Edits to a nanobody directed at a SusC/RagA family outer membrane protein

The target was a TonB-linked outer membrane protein of the SusC/RagA family from Marinilabiliaceae.

Target sequence, possibly a single domain: MKKALLLFAMVTFMSMSSFTGEKNNKAKATVVAKTSINGSVMDETTGETLVGVEVILEGTDLKTYTDFDGHFTFDGVSVGKYTVNAKLISYNEIKGRELKVEASTHNHIAFKMKQANK

Starting nanobody, numbered sequentially: QVQLQESGGGLVQPGGSLRLSCAASGFTISTYNMGWFRQAPGKEREFVAASYARGGITNYADSVKGRFTISTDNAKNTVYLQMNSLNSGDTAVYYCAAIPSSPDSKTKGRRRVYWGQGTQVTVSS

A model of the two together, with the target as the first chain:
């Protein structure tokens, strides 16, 4: 049933594109589905939750910081593939962590960061 | 039994300074990560600054870097937030927070966040 639903959704999407009858290339490039990303960051060795970690969705202007429990949230994220980076002073930066964001599913990512030169 | 007592909030003019204090009891701050968060009316709580138990490691939100300084005094078991060059965007209730720097076997690896009562900072001309 999920496969059939996905196929139906893709056909509907293509039909909606042709349904407008008006050629607006910007409209075809825009994905209107918005969702959120939730995540966590902890010290790889100690399990310490890391507060104030700068988390960036690469290729966007979206940036947030982890809460005191090591959690973070991005809201209003369009569906698609993203690279997520995490940075904290005295820790090795995490770069290139990929995440596929989907409209109707929870989008979760967890980082374990290693202390720099420790 | 863990308690965090905040003080030092108040009314200040733009460009002014305040120093917030958070006196801790029931634990030794040298084994805890200490932090400051703030919440303006109608907004979600946001990170301001943190001091990690590991030797002087500190971190700041971009909006306060260069203006705010977190520090600790282990002898007084107190954490401070020095706030300089204040502007209207800094108006909020400021909360002190604490979490053990390592998992506690008593809590089976889960760590509890302790919060102070908050202190109001108002920046107005």
């Amino acid at each position: 049933m999920k496969k059939a639903l996905l196929l139906f959704a893709m056909v509907t999407f293509m039909s909606m594109s042709s349904f407008t009858g008006e050629k607006n290339n910007k409209a075809k490039a825009t994905v209107v589905a918005k969702t959120s990303i939730n995540g966590s960051v902890m010290d790889e060795t100690t399990g310490e939750t890391l507060v104030g970690v700068e988390v960036i969705l690469e290729g966007t202007d979206l940036k947030t910081y982890t809460d005191f429990d090591g959690h973070f949230t991005f809201d209003g994220v369009s569906v698609g593939k993203y690279t997520v980076n995490a940075k904290l002073i005295s820790y090795n930066e995490i770069k290139g962590r990929e995440l596929k964001v989907e409209a109707s599913t929870h989008n979760h990512i967890a980082f374990k960061m290693k202390q720099a030169n420790k | 039994q863990v308690q965090l007592q905040e003080s030092g909030g108040g009314l200040v003019q733009p460009g002014g300074s305040l120093r917030l204090s958070c006196a801790a009891s029931g634990f030794t701050i040298s084994t805890y990560n200490m932090g400051w968060f703030r919440q303006a009316p109608g907004k979600e709580r946001e990170f301001v600054a943190a001091s990690y138990a590991r030797g002087g490691i500190t971190n700041y939100a971009d909006s306060v870097k260069g203006r705010f300084t977190i520090s600790t005094d282990n002898a007084k078991n107190t954490v401070y937030l020095q706030m300089n060059s204040l502007n209207s965007g800094d108006t909020a209730v400021y909360y002190c927070a604490a979490i053990p720097s390592s998992p506690d076997s008593k809590t089976k690896g889960r760590r509890r966040v302790y919060w102070g009562q908050g202190t109001q900072v108002t920046v107005s001309s």

All structures and binding changes described here were predicted by computation, not observed in experiments.

The first mutant combined N33E in the binder's CDR1 with A98G in CDR3. Neither original residue had assignable contacts, because the starting design could not be placed reliably on the target. The predicted effect was a large improvement, and this mutant became the incumbent. Glu33 lay near the like-charged target Glu48, and Gly98 grazed target Phe68. These contacts did not explain the gain, and neither edit could be credited alone.

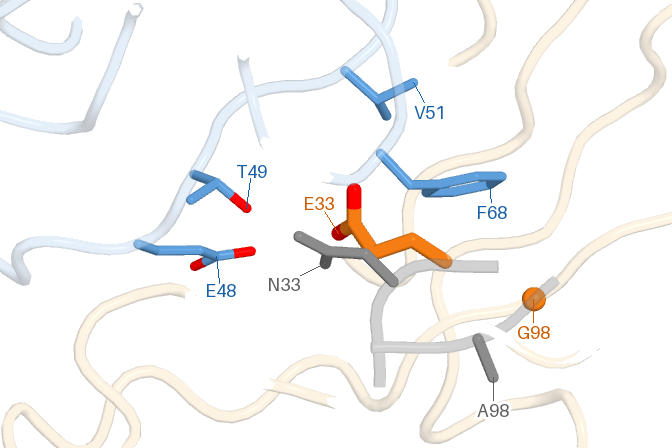
N33E and A98G near target Glu48, Thr49, Val51 and Phe68, with old side chains gray, new ones orange and target residues blue. These views use one predicted model apiece and draw its polar contacts as dashes; only those that persist from model to model count as bonds in the text.

G98M and S105F enlarged two CDR3 residues. Gly98 had grazed target Phe68, while Ser105 had no lasting contact. With these edits, the modelled hold on the target loosened greatly, and no reliable pose remained. Methionine may have crowded Phe68, although the added phenylalanine could also have disturbed the loop.

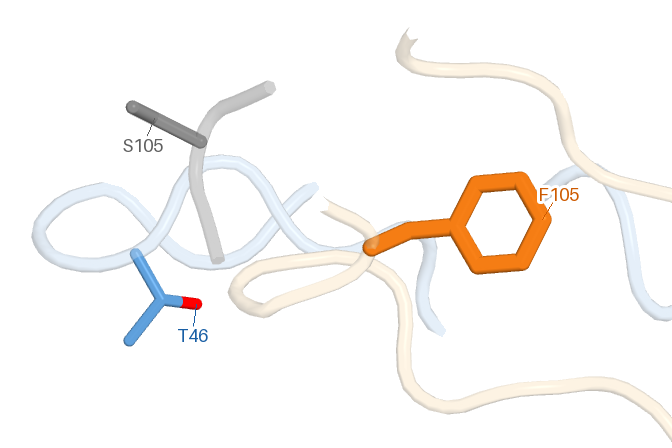
S105F near target Thr46, with the mutant laid onto the incumbent's pose.

I57N in CDR2 was paired with R111N in CDR3. Ile57 had packed against target Ile89. Arg111 had lain against target Glu48, forming a salt bridge with it, and had hydrogen-bonded to target Thr49, including its backbone. The mutant's affinity was estimated to be far lower than the incumbent's. Its position on the target became uncertain, plausibly because short, neutral asparagine replaced neither isoleucine's nonpolar surface nor arginine's reach and charge.

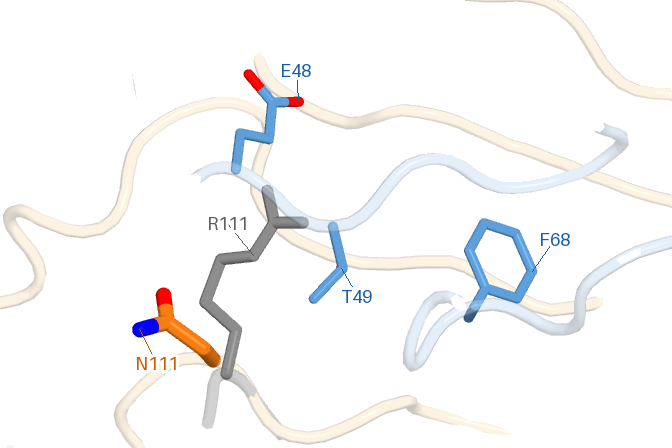
R111N near target Glu48, Thr49 and Phe68, with the mutant laid onto the incumbent's pose.

R54T in CDR2 and G98S in CDR3 replaced residues that only brushed the target, at Tyr91 and Phe68 respectively. The predicted result was a large impairment, with no dependable pose. Such light contacts did not account for the loss. Removing a positive charge near an acidic surface, or restricting the backbone at position 98, might have been responsible.

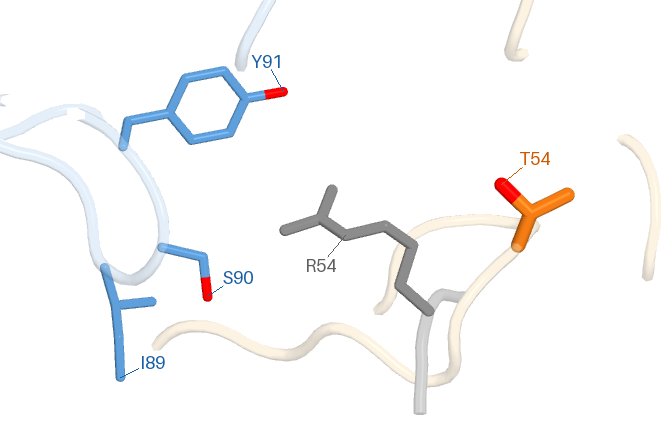
R54T near target Ile89, Ser90 and Tyr91.

I57V and R111A shortened the binder residue resting on target Ile89 and the one bonded to target Glu48 and Thr49. The binder's computed hold loosened. Val57 only skimmed target Ile89 and Ser90, and Ala111 made marginal contact with target Asp69. Loss of arginine's salt bridge and hydrogen bonds was the likelier cause, though the edits were not separated.

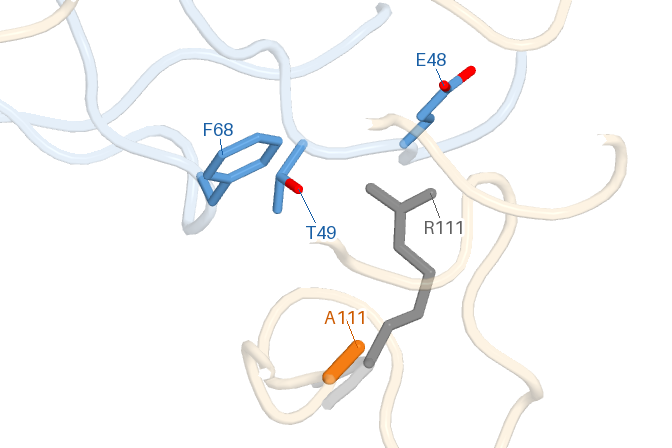
R111A near target Glu48, Thr49 and Phe68.

Y52F in CDR2 was combined with G98R. Tyr52 had packed on target Val51 and hydrogen-bonded to its backbone, and Gly98 had lightly touched target Phe68. Estimated affinity fell far below the incumbent's, and the binder could not be placed with confidence. Phenylalanine lacked the hydrogen-bonding hydroxyl, but arginine may also have been too large. Every replacement of Gly98 had accompanied a large loss, although always alongside another edit.

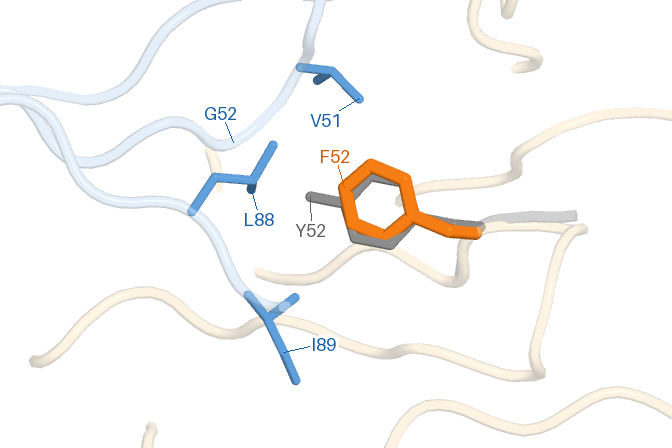
Y52F near target Val51, Gly52, Leu88 and Ile89, with the mutant laid onto the incumbent's pose.

S102R and S105A both lay in CDR3, where Ser102 had brushed target Glu48 and Ser105 had made no persistent contact. The prediction was an impairment. Arg102 still only brushed Glu48, forming no salt bridge, and Ala105 remained unengaged. Packing on target Ile89 passed from binder Ile57 to Asn59, which suggested that the binder had shifted without benefiting from the added charge.

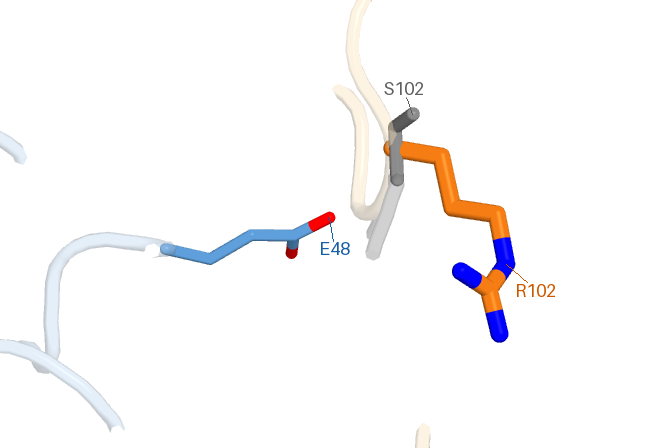
S102R near target Glu48.

Y52I alone replaced the tyrosine that packed on target Val51 and bonded to its backbone. The modelled hold weakened. Ile52 packed on target Val51 and Leu88, binder Ala50 reached Val51, and binder Asn59 met Leu88 and Ile89. However, the hydrogen bond from position 52 disappeared, as did Arg111's bond to the target Thr49 backbone and Ile57's packing on target Ile89. Added nonpolar contact apparently did not compensate for those losses.

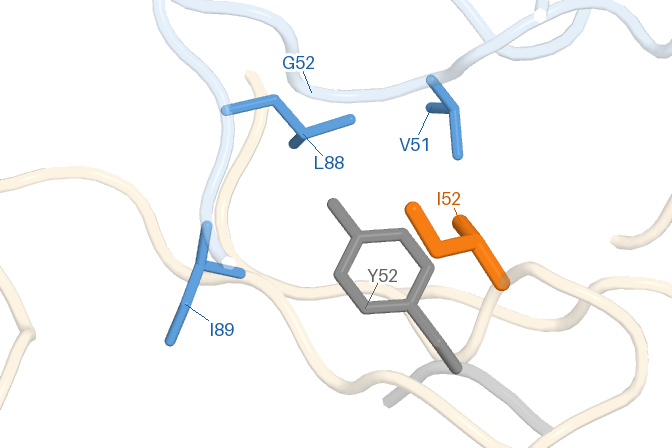
Y52I near target Val51, Gly52, Leu88 and Ile89.

E33F and A97F introduced aromatic rings in place of the glutamate near target Glu48 and the CDR3 alanine packed against target Phe68. Affinity was estimated to be much lower than the incumbent's, and no well-defined pose emerged. Both positions lay near Phe68, so either ring may have taken up space that this target residue needed.

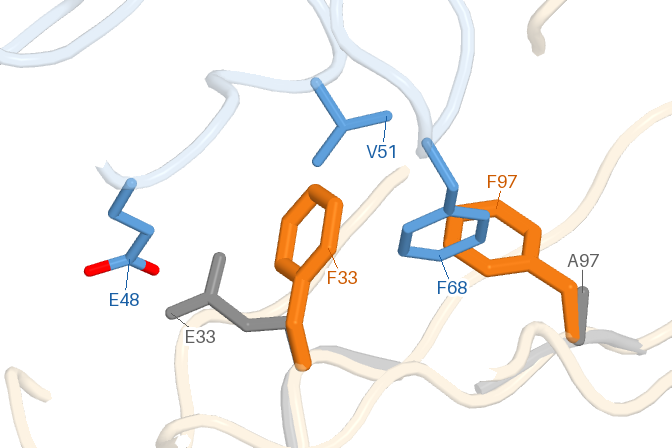
E33F and A97F near target Glu48, Val51 and Phe68, with the mutant laid onto the incumbent's pose.

I99G removed a CDR3 side chain that had packed against target Phe68. The predicted effect was an improvement, and the mutant became the incumbent. Gly99 made only glancing contact with Phe68, while binder Arg111 now packed against the ring. Removing isoleucine probably made room for this arrangement or let the loop bend into it.

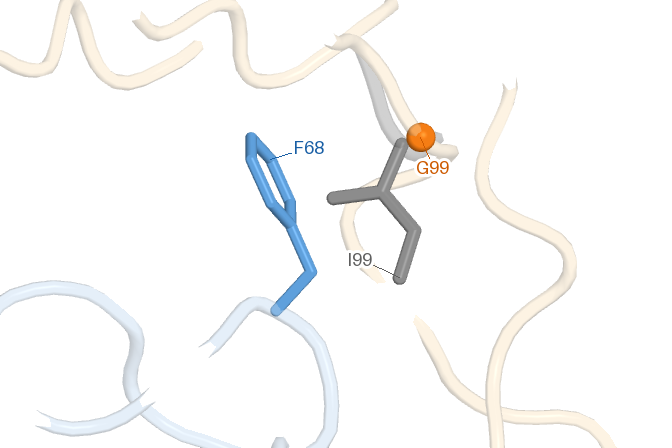
I99G near target Phe68.

G99L put a branched side chain back where glycine had just touched target Phe68. The computed hold loosened sharply, leaving no trustworthy pose. Glycine had thus outperformed both isoleucine and leucine, consistent with limited room beside Phe68 or a need for backbone flexibility.

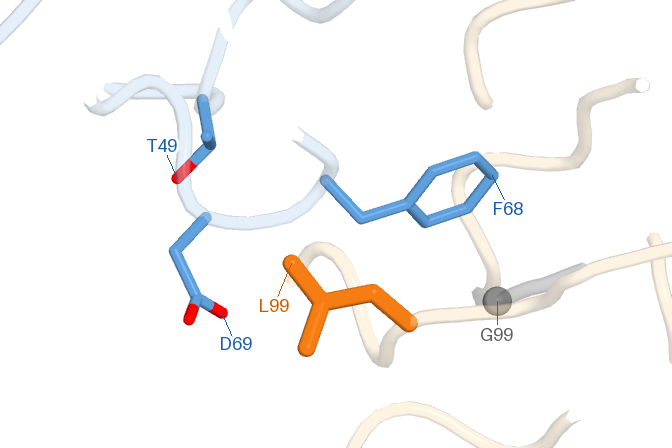
G99L near target Thr49, Phe68 and Asp69.

Y52R was paired with G109D in CDR3. Tyr52 had hydrogen-bonded to the target Val51 backbone, and Gly109 had skimmed target Thr49 and Asp69. The mutant's estimated affinity was far below the incumbent's. Arg52 formed a salt bridge with target Glu48 instead of the backbone bond, and Asp109 had no stable contact. Binder Glu33 and Asn59 gained packing on target Phe68 and Leu88 respectively, but Ile57 left target Ile89 and Arg111 no longer packed on Phe68. The lost tyrosine bond or repulsion between Asp109 and target Asp69 could have contributed.

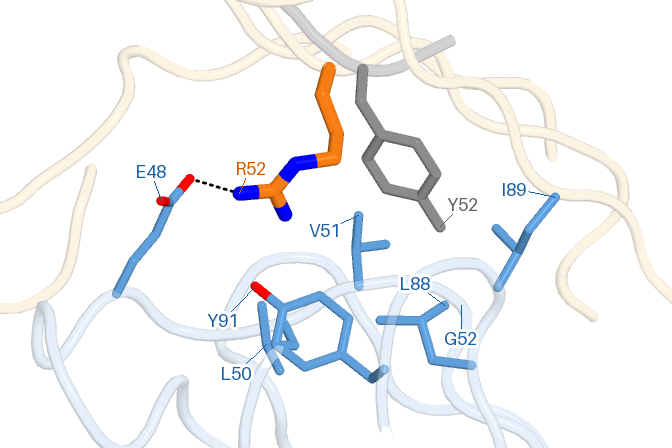
Y52R near target Glu48, Val51, Gly52 and neighboring residues.

G35S in CDR1 and A97H in CDR3 enlarged two residues facing target Phe68, which Gly35 had grazed and Ala97 had packed against. A large impairment was predicted, with no settled pose. As in the mutant carrying A97F, crowding around Phe68 was a plausible cause, but it could not be assigned to one edit.

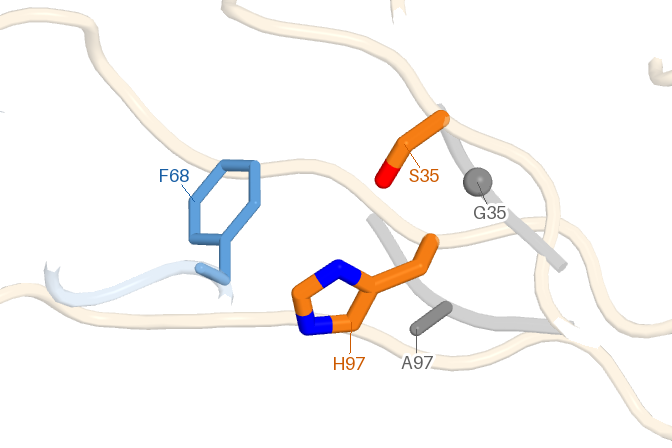
G35S and A97H near target Phe68.

E33L replaced a glutamate that, in this incumbent, lightly touched target Val51 and Phe68. The modelled hold on the target loosened greatly. Leu33 packed on both residues, binder Tyr52 gained target Leu50, and binder Asn59 gained target Leu88, while Ile57 lost target Ile89. The extra packing did not explain the decline, though the altered CDR2 contacts suggested a less favorable seating.

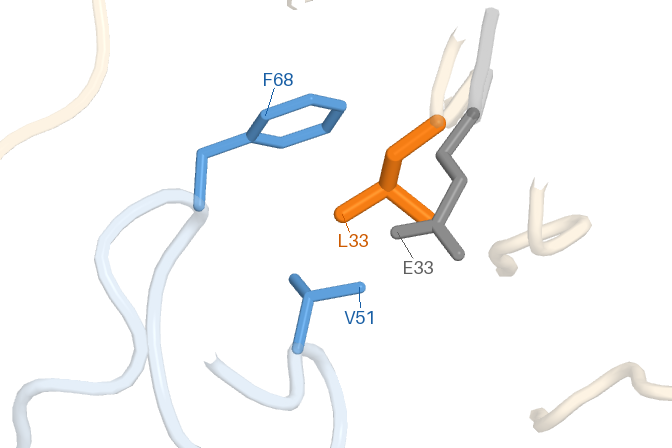
E33L near target Val51 and Phe68.

R111Y replaced the arginine that bonded to the target Thr49 backbone and packed on target Phe68. Affinity was estimated to be far lower than the incumbent's. Tyr111 kept no consistent contact with the target. Together with the asparagine and alanine mutants, this suggested that the site needed arginine's long, flexible, positively charged side chain, for which bulk alone was no substitute.

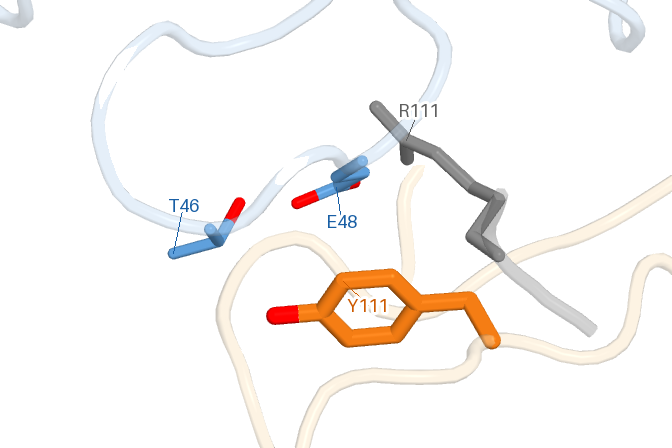
R111Y near target Thr46 and Glu48, with the incumbent laid onto the mutant's pose.

G55R and I57V both altered CDR2. Gly55 had made no regular contact, and Ile57 had packed on target Ile89. The pair gave a predicted improvement and became the incumbent. Arg55 hydrogen-bonded to the Ile89 backbone and lay against target Tyr91, while Val57 preserved the packing on Ile89. The new contacts pointed to arginine's reach as the likely benefit, although neither edit was tested alone. Valine's presence here also suggested that R111A had driven the earlier loss involving I57V.

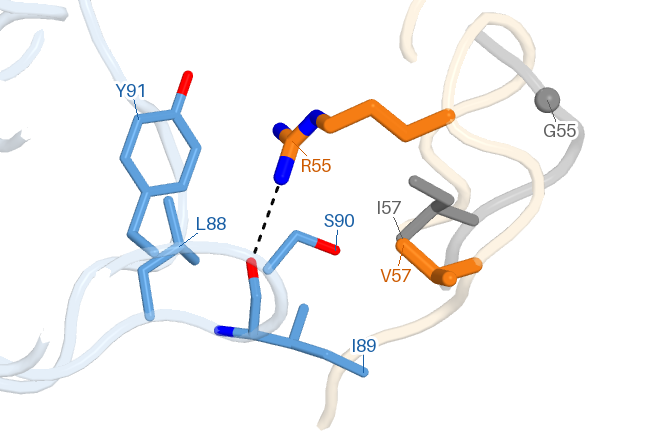
G55R and I57V near target Leu88, Ile89, Ser90 and Tyr91.

S101R changed a CDR3 serine that had marginal contact with target Glu48. The binder's computed hold loosened. Arg101 packed on Glu48 and formed a salt bridge with it, and binder Ser102 also packed there, but Arg111 lost its own salt bridge to that residue. The new arginine seemed to compete with an existing partner rather than add to it.

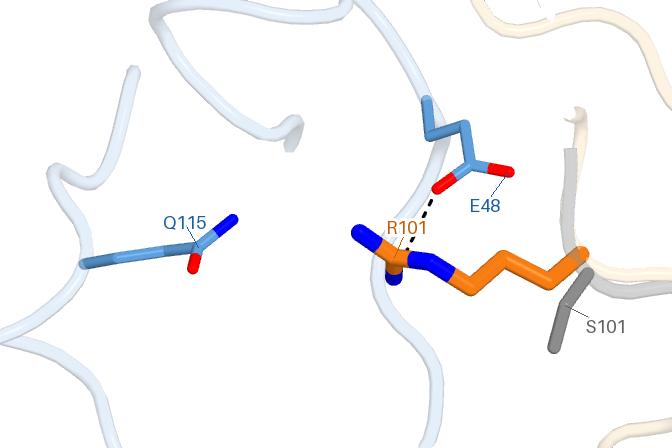
S101R near target Glu48 and Gln115.

E33I removed the binder's negative charge near target Glu48. The mutant's affinity was estimated to be far lower than the incumbent's. Ile33 packed on target Glu48 and Phe68, binder Arg55 formed a salt bridge with Glu48, and binder Asn59 packed on target Leu88. As with leucine, apparently favorable contacts did not explain the result. Glu33 may have helped position nearby binder arginines, but this remained conjecture.

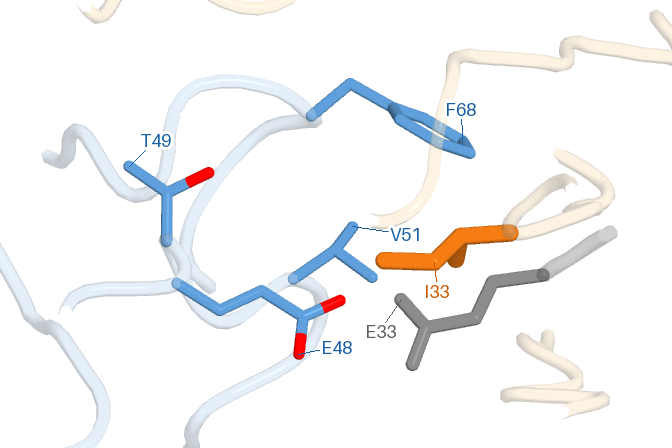
E33I near target Glu48, Thr49, Val51 and Phe68.

The best design carried N33E, G55R, I57V, A98G and I99G. It had a confidently modelled interface and was predicted to bind far better than the starting nanobody.

Final sequence: QVQLQESGGGLVQPGGSLRLSCAASGFTISTYEMGWFRQAPGKEREFVAASYARRGVTNYADSVKGRFTISTDNAKNTVYLQMNSLNSGDTAVYYCAGGPSSPDSKTKGRRRVYWGQGTQVTVSS

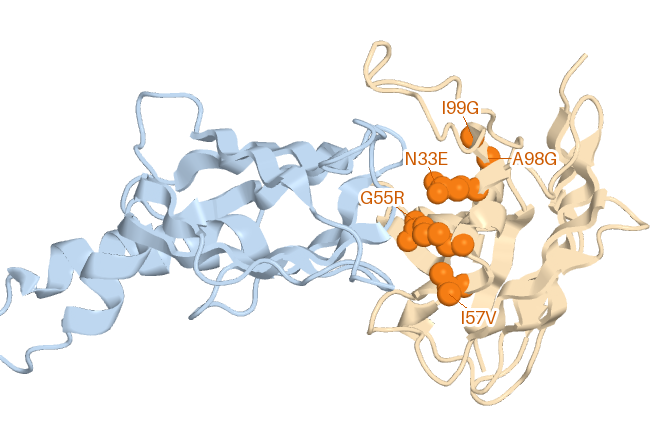
The final complex, with the target pale blue, the binder pale orange and side chains that differ from the start as orange spheres.

Overall, the predictions favored a binder that enclosed target Phe68 without crowding it. Binder Phe37, Ala97, Arg111 and Val113 packed on the ring, with glycine preferred at 99 and small residues apparently suited to 35, 97 and 98. Arg111 also bonded to the target Thr49 and Phe68 backbones and, like binder Arg54, formed a salt bridge with target Glu48. In CDR2, the predictions favored Tyr52 for its bond to the target Val51 backbone, and Arg55 with a branched nonpolar residue at 57 against target Ile89 and Tyr91. Untested binder residues completed the interface: Asn59 and Phe47 met target Gly52, Phe47 and Ala61 packed on target Tyr65, and Asp62 paired with target Lys63.

Glutamate was favored at binder position 33 despite the neighboring like charge. The predictions argued against hydrophobic replacements there, added bulk around target Phe68, replacement of binder Tyr52 or Arg111, and further CDR3 arginines directed at target Glu48.